The target is a bacterial stress-response A/B barrel domain-containing protein: MVRHVVMWRLKEDAGGKGRKEYAAMLAGELEGLGGLIPGILSIQAGVDHGCPGEGFDLVLVSDFPDWDALEAYQLHPEHERVRALVAGAAASRAVVDYQIS

The starting antibody Fv, numbered sequentially along each chain, is: VH: DVQLQESGPSLVKPSQTLSLTCSVTGDSISSGIWSWIRKFPGNRLEYMGYVYKKGYTYYNPSLKSRISITRDTSKNQYYLDLNSVTTEDTATYYCANGVLDYWGQGTLVTVSA VL: DIVLTQSPATLSVTPGNSVSLSCRASQSVIRYLHWYQQKSHESPRLLIKFASKLMSGIPSRFSGSGSGTDFTLSINSVETEDFGMYFCQQDDEAPPTFGGGTKLEIK

Predicted starting complex, target first:
Amino acid sequence: MVRHVVMWRLKEDAGGKGRKEYAAMLAGELEGLGGLIPGILSIQAGVDHGCPGEGFDLVLVSDFPDWDALEAYQLHPEHERVRALVAGAAASRAVVDYQIS
Amino acid sequence: DVQLQESGPSLVKPSQTLSLTCSVTGDSISSGIWSWIRKFPGNRLEYMGYVYKKGYTYYNPSLKSRISITRDTSKNQYYLDLNSVTTEDTATYYCANGVLDYWGQGTLVTVSA
Amino acid sequence: DIVLTQSPATLSVTPGNSVSLSCRASQSVIRYLHWYQQKSHESPRLLIKFASKLMSGIPSRFSGSGSGTDFTLSINSVETEDFGMYFCQQDDEAPPTFGGGTKLEIK
């Protein structure tokens, strides 16, 4: 089983909305991928509780059966759509992918 | 089968606002990302921005103070407004979906005094 | 912005010969590099997605390879309908950017 963890720091004025509002929209889009892309074991996104601009604003934690399932997810058209939304809003990104159990 | 079609003026004077419409058939614009791209003389392509639901937008920083992209889901159309144009805005303007696999035919807009 | 540099600017080829078109990114775009064809008076047509995924309806003589910063579009046995402009495009970072293009023309 593979765990995919991504964190984003959002731009101060992303998409004409406040940083927290944009993060909430992106979290909904990311979690919605669970109903649109087959092969996801679990998917959860969260908006940072802390002060805006101090660290990361948004986190994704997702689990897949294997590395091939993660790759298929990343190449899926629905993932590409959400990636475009995130890329427009993100200032930086950190990724950790690792095998569990 | 998704089709996109640009419409609007082919000639705009400097300092005016360039306004274009993209009409979409074969899919609803309500759930997707919808983009504008332009191609300058000399074959340079520039991604201009997109509109998404609930007023979410992205604008290329090179255009941020001059560009507005909006949509009307009841007409299945989205729009480009580019303010304060100069002759350097002369280009062929394309509408496209967010993953850029469906493009309109393009419309040449000339900015000339 | 990520700069995509395409080479050569123009490629003259006799139909039946094979060619390779280069795209180099100013920083890694991983596999988020896509290839388009644009013929005169037409809109761009997507050929290859994610460096190497051939799109439905595109002839198998087209193929893509590469990752990171160096990418190649290959056309095996060029046909007369293949002449035109070819662009690479990245969407790893916003704004999405395009290469300057390679013109494929008859020798």

Every structure and binding outcome here is a computational prediction, not a measurement.

Do light-chain F50->L and D92->K make the complex less stable? Yes, predicted stability falls sharply. In the starting design, F50 rests against target L75 and E80, while D92 forms a salt bridge with target R83. The mutant has no reliable pose. Putting a positive lysine beside that arginine is a plausible cause, though losing the aromatic ring may also matter.

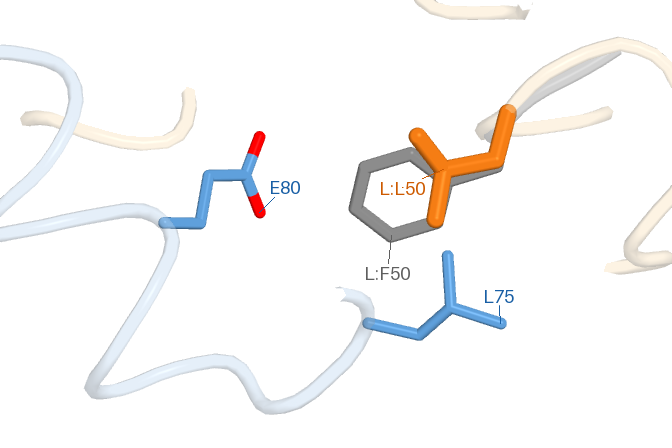
Light-chain F50->L overlaid on the earlier pose near target L75 and E80, with the old side chain gray, the new one orange and target residues blue. These views use one predicted model apiece and draw its polar contacts as dashes; the discussion ignores those that don't recur across predictions.

Do heavy-chain G32->D and Y56->W make the binder stickier? Yes, it is predicted to be stickier. The larger tryptophan keeps tyrosine's contacts with target K17, Y22 and M25 and adds E21. D32 brings a negative charge just within reach of target R81. Either could help, and both enter the incumbent, the best design so far.

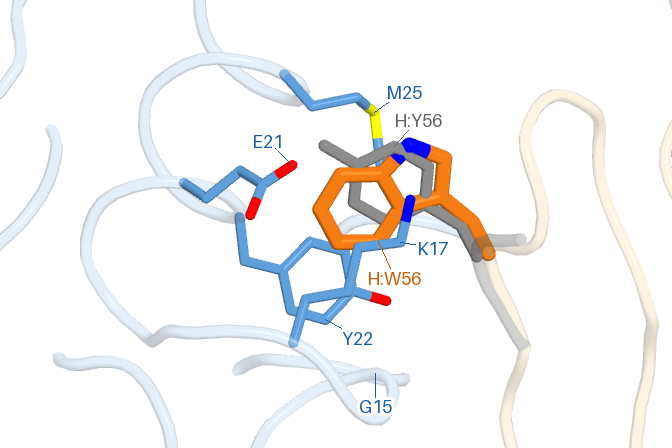
Heavy-chain Y56->W with target K17, E21, Y22 and M25.

Compared with the incumbent, do heavy-chain K54->G and light-chain K53->Y improve binding? Yes, predicted binding improves. Position 54 hydrogen-bonds to target K17 through the backbone, so glycine preserves the bond while removing a positive charge near that lysine. Light-chain Y53 meets target L75, where its predecessor had no steady contact. Both replacements carry forward, despite a lost salt bridge between heavy-chain K53 and target E29.

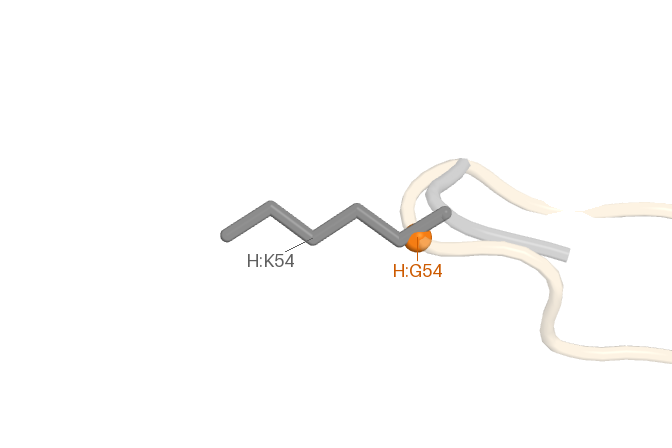
Heavy-chain K54->G, with no target residue close enough to draw.

Could heavy-chain I33->L and light-chain E93->D cost the binder some grip? No, the modelled grip stays much as before. Leucine, similarly sized and hydrophobic, lies against target R81 and L85 just as isoleucine does. Neither acid at light-chain 93 steadily touches the target. The incumbent stays.

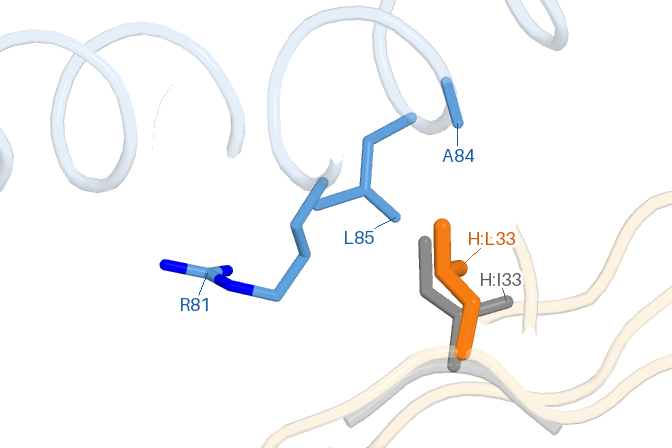
Heavy-chain I33->L with target R81, A84 and L85.

Do heavy-chain S31->H and light-chain Y53->L damage binding? They don't; predicted binding holds steady, and neither is kept. Serine and histidine both only graze target R81. Leucine gives up tyrosine's contact with target L75, which suggests that contact is dispensable.

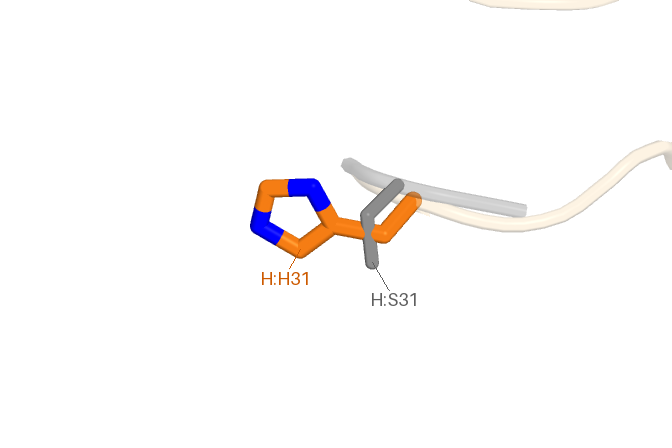
Heavy-chain S31->H, with no target residue near enough to show.

Do heavy-chain I33->M and light-chain D91->N destabilize the complex? No, computed stability is about the same. Methionine retains target L85 but loses R81. Neutral N91 trades a backbone hydrogen bond with target R83 for a hydrogen bond to E80, while light-chain Y32 gains one to R83. These exchanges may balance out, and the incumbent remains.

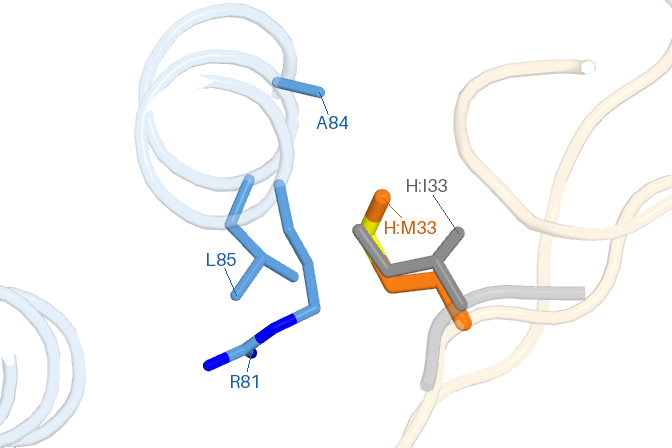
Heavy-chain I33->M with target R81, A84 and L85.

Is the binder stickier with heavy-chain T57->S and light-chain F50->Y? No, it is predicted to be about equally sticky. Position 57 only brushes the target with either residue. Tyrosine preserves the ring's contacts with target L75 and E80, and its hydroxyl adds a hydrogen bond to E80 without an evident net gain. Neither replacement is adopted.

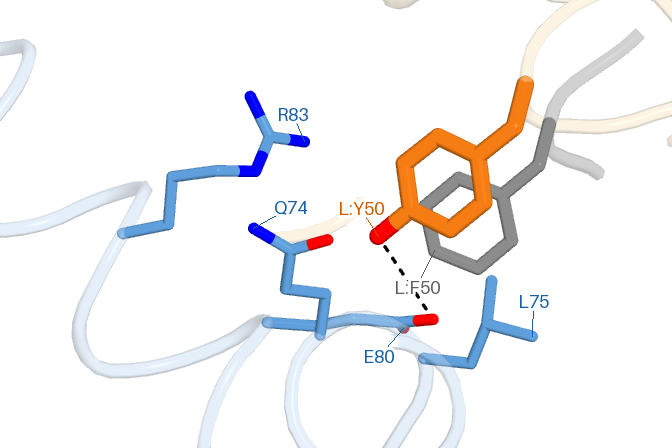
Light-chain F50->Y with target Q74, L75, E80 and R83.

Does a mutant with heavy-chain Y58->H and light-chain Y32->Q bind better than the incumbent? No, predicted binding declines, and it is dropped. Histidine stays against target G88 and adds a hydrogen bond to its backbone. Glutamine, however, touches target R93 instead of R83, which the tyrosine ring covered. Light-chain R31 also loses its salt bridge to target E71, and light-chain D91 its backbone bond to R83. New heavy-chain contacts apparently fail to make up for this disruption.

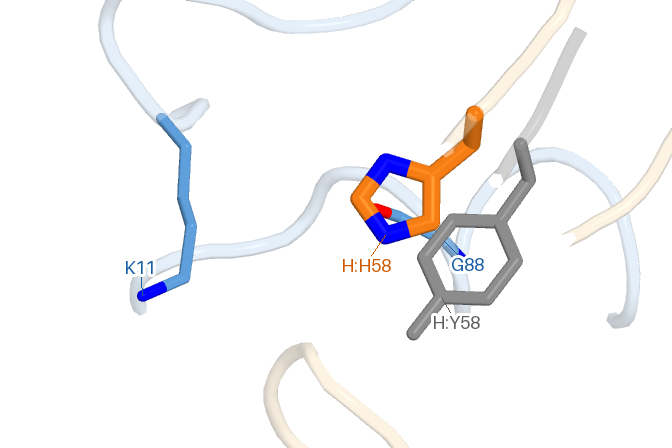
Heavy-chain Y58->H with target K11 and G88.

Could heavy-chain Y52->Q and light-chain R31->Q loosen the grip? Yes, the predicted grip loosens greatly, leaving no dependable pose. In the incumbent, Y52 hydrogen-bonds to target E29 and R81 and leans on E29 and L85, while R31 pairs with target E71. Glutamine offers neither the ring nor the charge, so either loss could contribute.

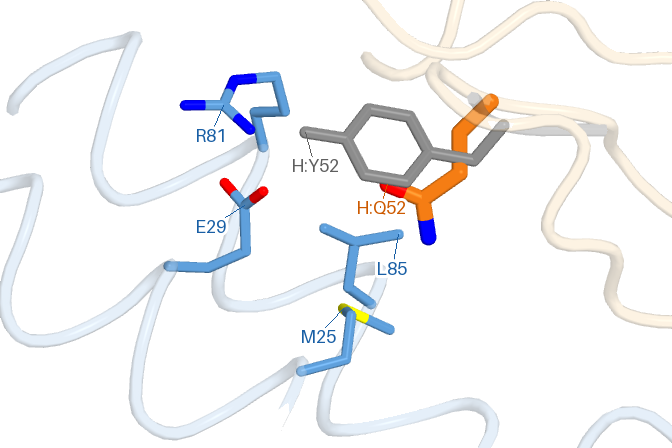
Heavy-chain Y52->Q overlaid on the earlier pose, with target M25, E29, R81 and L85.

Do heavy-chain Y52->K and light-chain D92->Q harm binding? They do; predicted binding suffers badly, again without a trustworthy pose. Lysine could in principle pair with target E29, but it would face R81's positive charge and lacks tyrosine's flat surface. Glutamine also removes D92's salt bridge, which in this incumbent is with target R93.

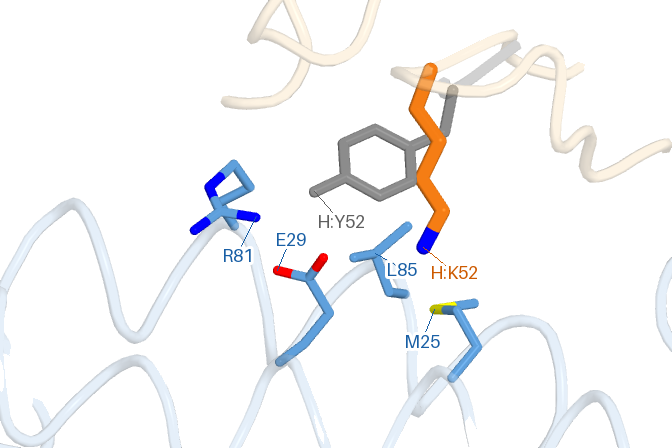
Heavy-chain Y52->K overlaid on the earlier pose, with target M25, E29, R81 and L85.

Do heavy-chain Y50->W and W56->Y make the association less stable? No, it is predicted to become more stable. Position 50 still meets target L85, now with a broader ring that may cover the hydrophobic leucine better. Returning position 56 to tyrosine gives up target E21 but keeps K17, Y22 and M25, so the earlier extra reach seems unnecessary. This pair becomes the incumbent.

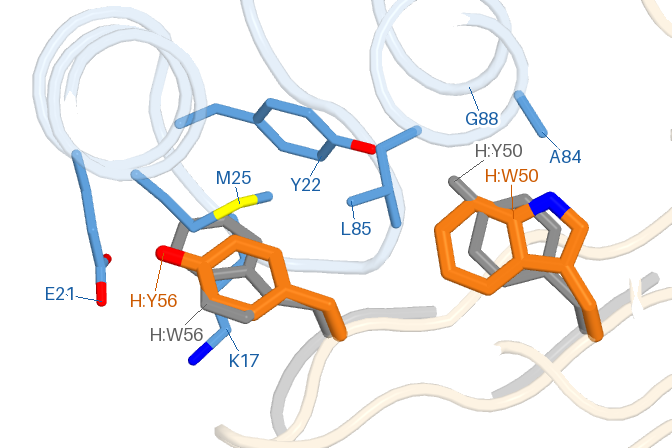
Heavy-chain Y50->W and W56->Y with target K17, E21, Y22, M25, L85 and G88.

Do heavy-chain Y52->L and light-chain D91->W make for a stickier binder? No, it is predicted to be far less sticky. Leucine contacts target M25 and L85 but cannot make tyrosine's hydrogen bonds to E29 and R81. Tryptophan reaches target A84 and keeps the backbone bond to R83, but forfeits the salt bridge D91 now makes with that arginine. Heavy-chain I33 also loses target R81 and A84. Hydrophobic bulk seems a poor exchange for these polar contacts.

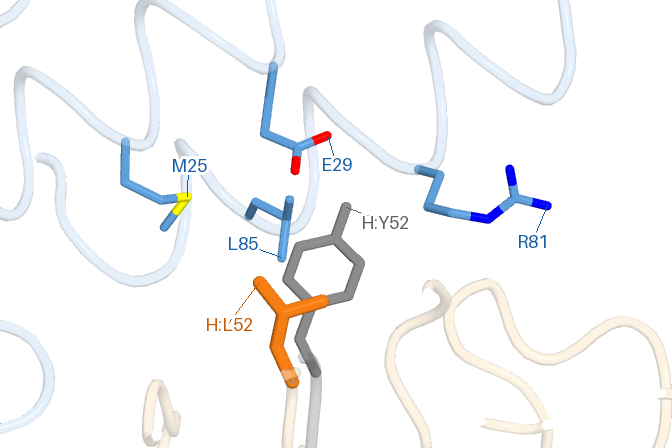
Heavy-chain Y52->L with target M25, E29, R81 and L85.

Do light-chain R31->Y and Y53->L improve on the incumbent? No, predicted binding is on a par, so nothing changes. Y31 keeps arginine's hydrogen bond to target Q74 but loses the salt bridge to E71, and L53 again lets go of target L75. That bridge looks optional, which points toward heavy-chain Y52 as the likelier problem in the earlier double-glutamine mutant.

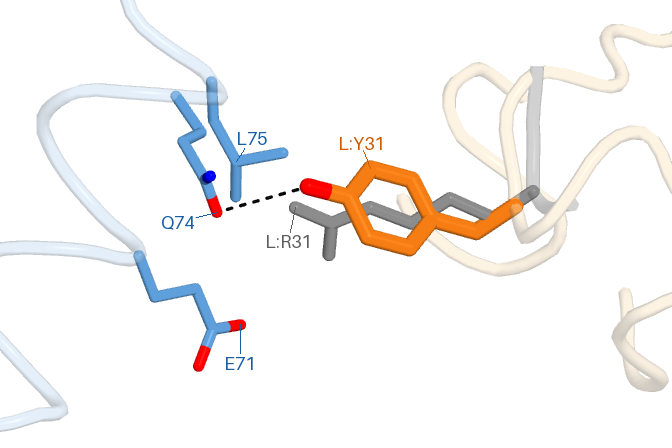
Light-chain R31->Y with target E71, Q74 and L75.

Could heavy-chain Y56->P and light-chain D91->E weaken the binder's hold? Yes, the modelled hold is much weaker. Proline still touches target Y22 and M25 but loses K17, as does nearby heavy-chain G54, perhaps because proline constrains the loop. The longer E91 loses both bonds to target R83 and presses against the like-charged E80. Either replacement could be responsible.

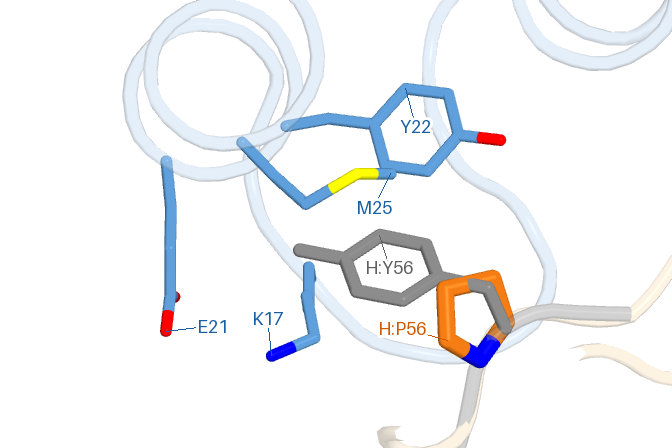
Heavy-chain Y56->P with target K17, E21, Y22 and M25.

Do heavy-chain S31->G and light-chain A94->P hurt binding? They don't; predicted binding is essentially unchanged. Glycine, like serine, scarcely reaches target R81, and compact proline sits against target A87 as alanine does. The incumbent stands.

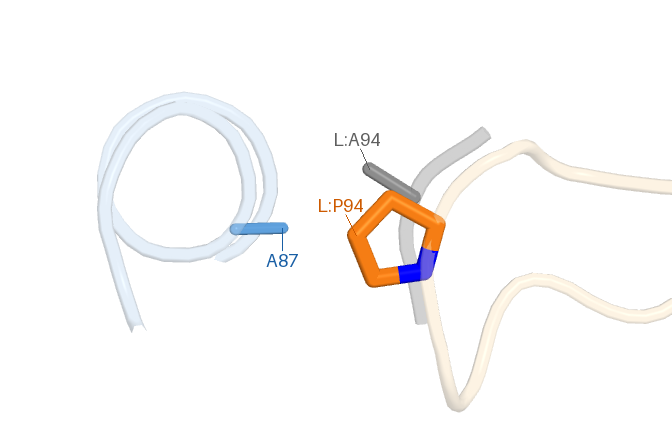
Light-chain A94->P with target A87.

The best design carries heavy-chain G32->D, Y50->W and K54->G, plus light-chain K53->Y. It has a confidently modelled interface and is predicted to bind far better than the start.

Its sequence is: VH: DVQLQESGPSLVKPSQTLSLTCSVTGDSISSDIWSWIRKFPGNRLEYMGWVYKGGYTYYNPSLKSRISITRDTSKNQYYLDLNSVTTEDTATYYCANGVLDYWGQGTLVTVSA VL: DIVLTQSPATLSVTPGNSVSLSCRASQSVIRYLHWYQQKSHESPRLLIKFASYLMSGIPSRFSGSGSGTDFTLSINSVETEDFGMYFCQQDDEAPPTFGGGTKLEIK

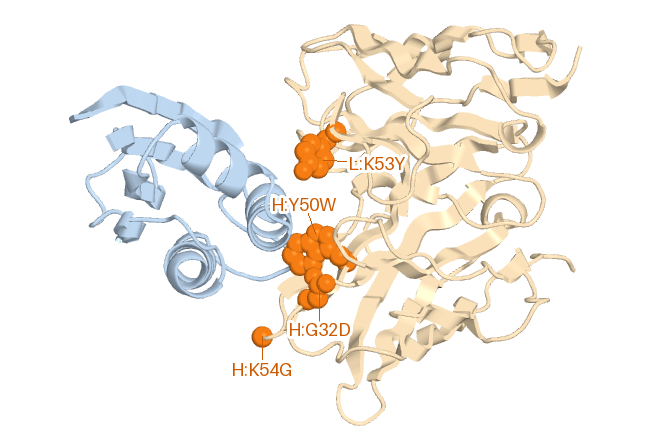
The final complex, with the target pale blue, the binder pale orange and side chains that differ from the start as orange spheres.

The predictions favor aromatic rings against this target's helices, supported by well-placed polar groups. Heavy-chain Y52 has the strongest case: it covers target L85 while hydrogen-bonding to E29 and R81, and every mutant replacing it fares far worse, though each carries a second replacement. Around it, the favored heavy-chain residues are tryptophan at 50, an aliphatic side chain at 33, and an aromatic at 56 against target K17, Y22 and M25. Glycine suffices for the backbone contact at 54.

On the light chain, the predictions favor phenylalanine or tyrosine at 50 against target L75 and E80, Y32 against R83, and a compact residue at 94 beside A87. Light-chain K49 pairs with target E80, although its importance is untested. Near target R83, they favor aspartate or asparagine at light-chain 91 and aspartate at 92.

The paired results caution against proline at heavy-chain 56, larger side chains at light-chain 91, removing the charge or reversing it at light-chain 92, and stripping rings from the main contacts. An added hydrogen bond is not enough to ensure better predicted binding.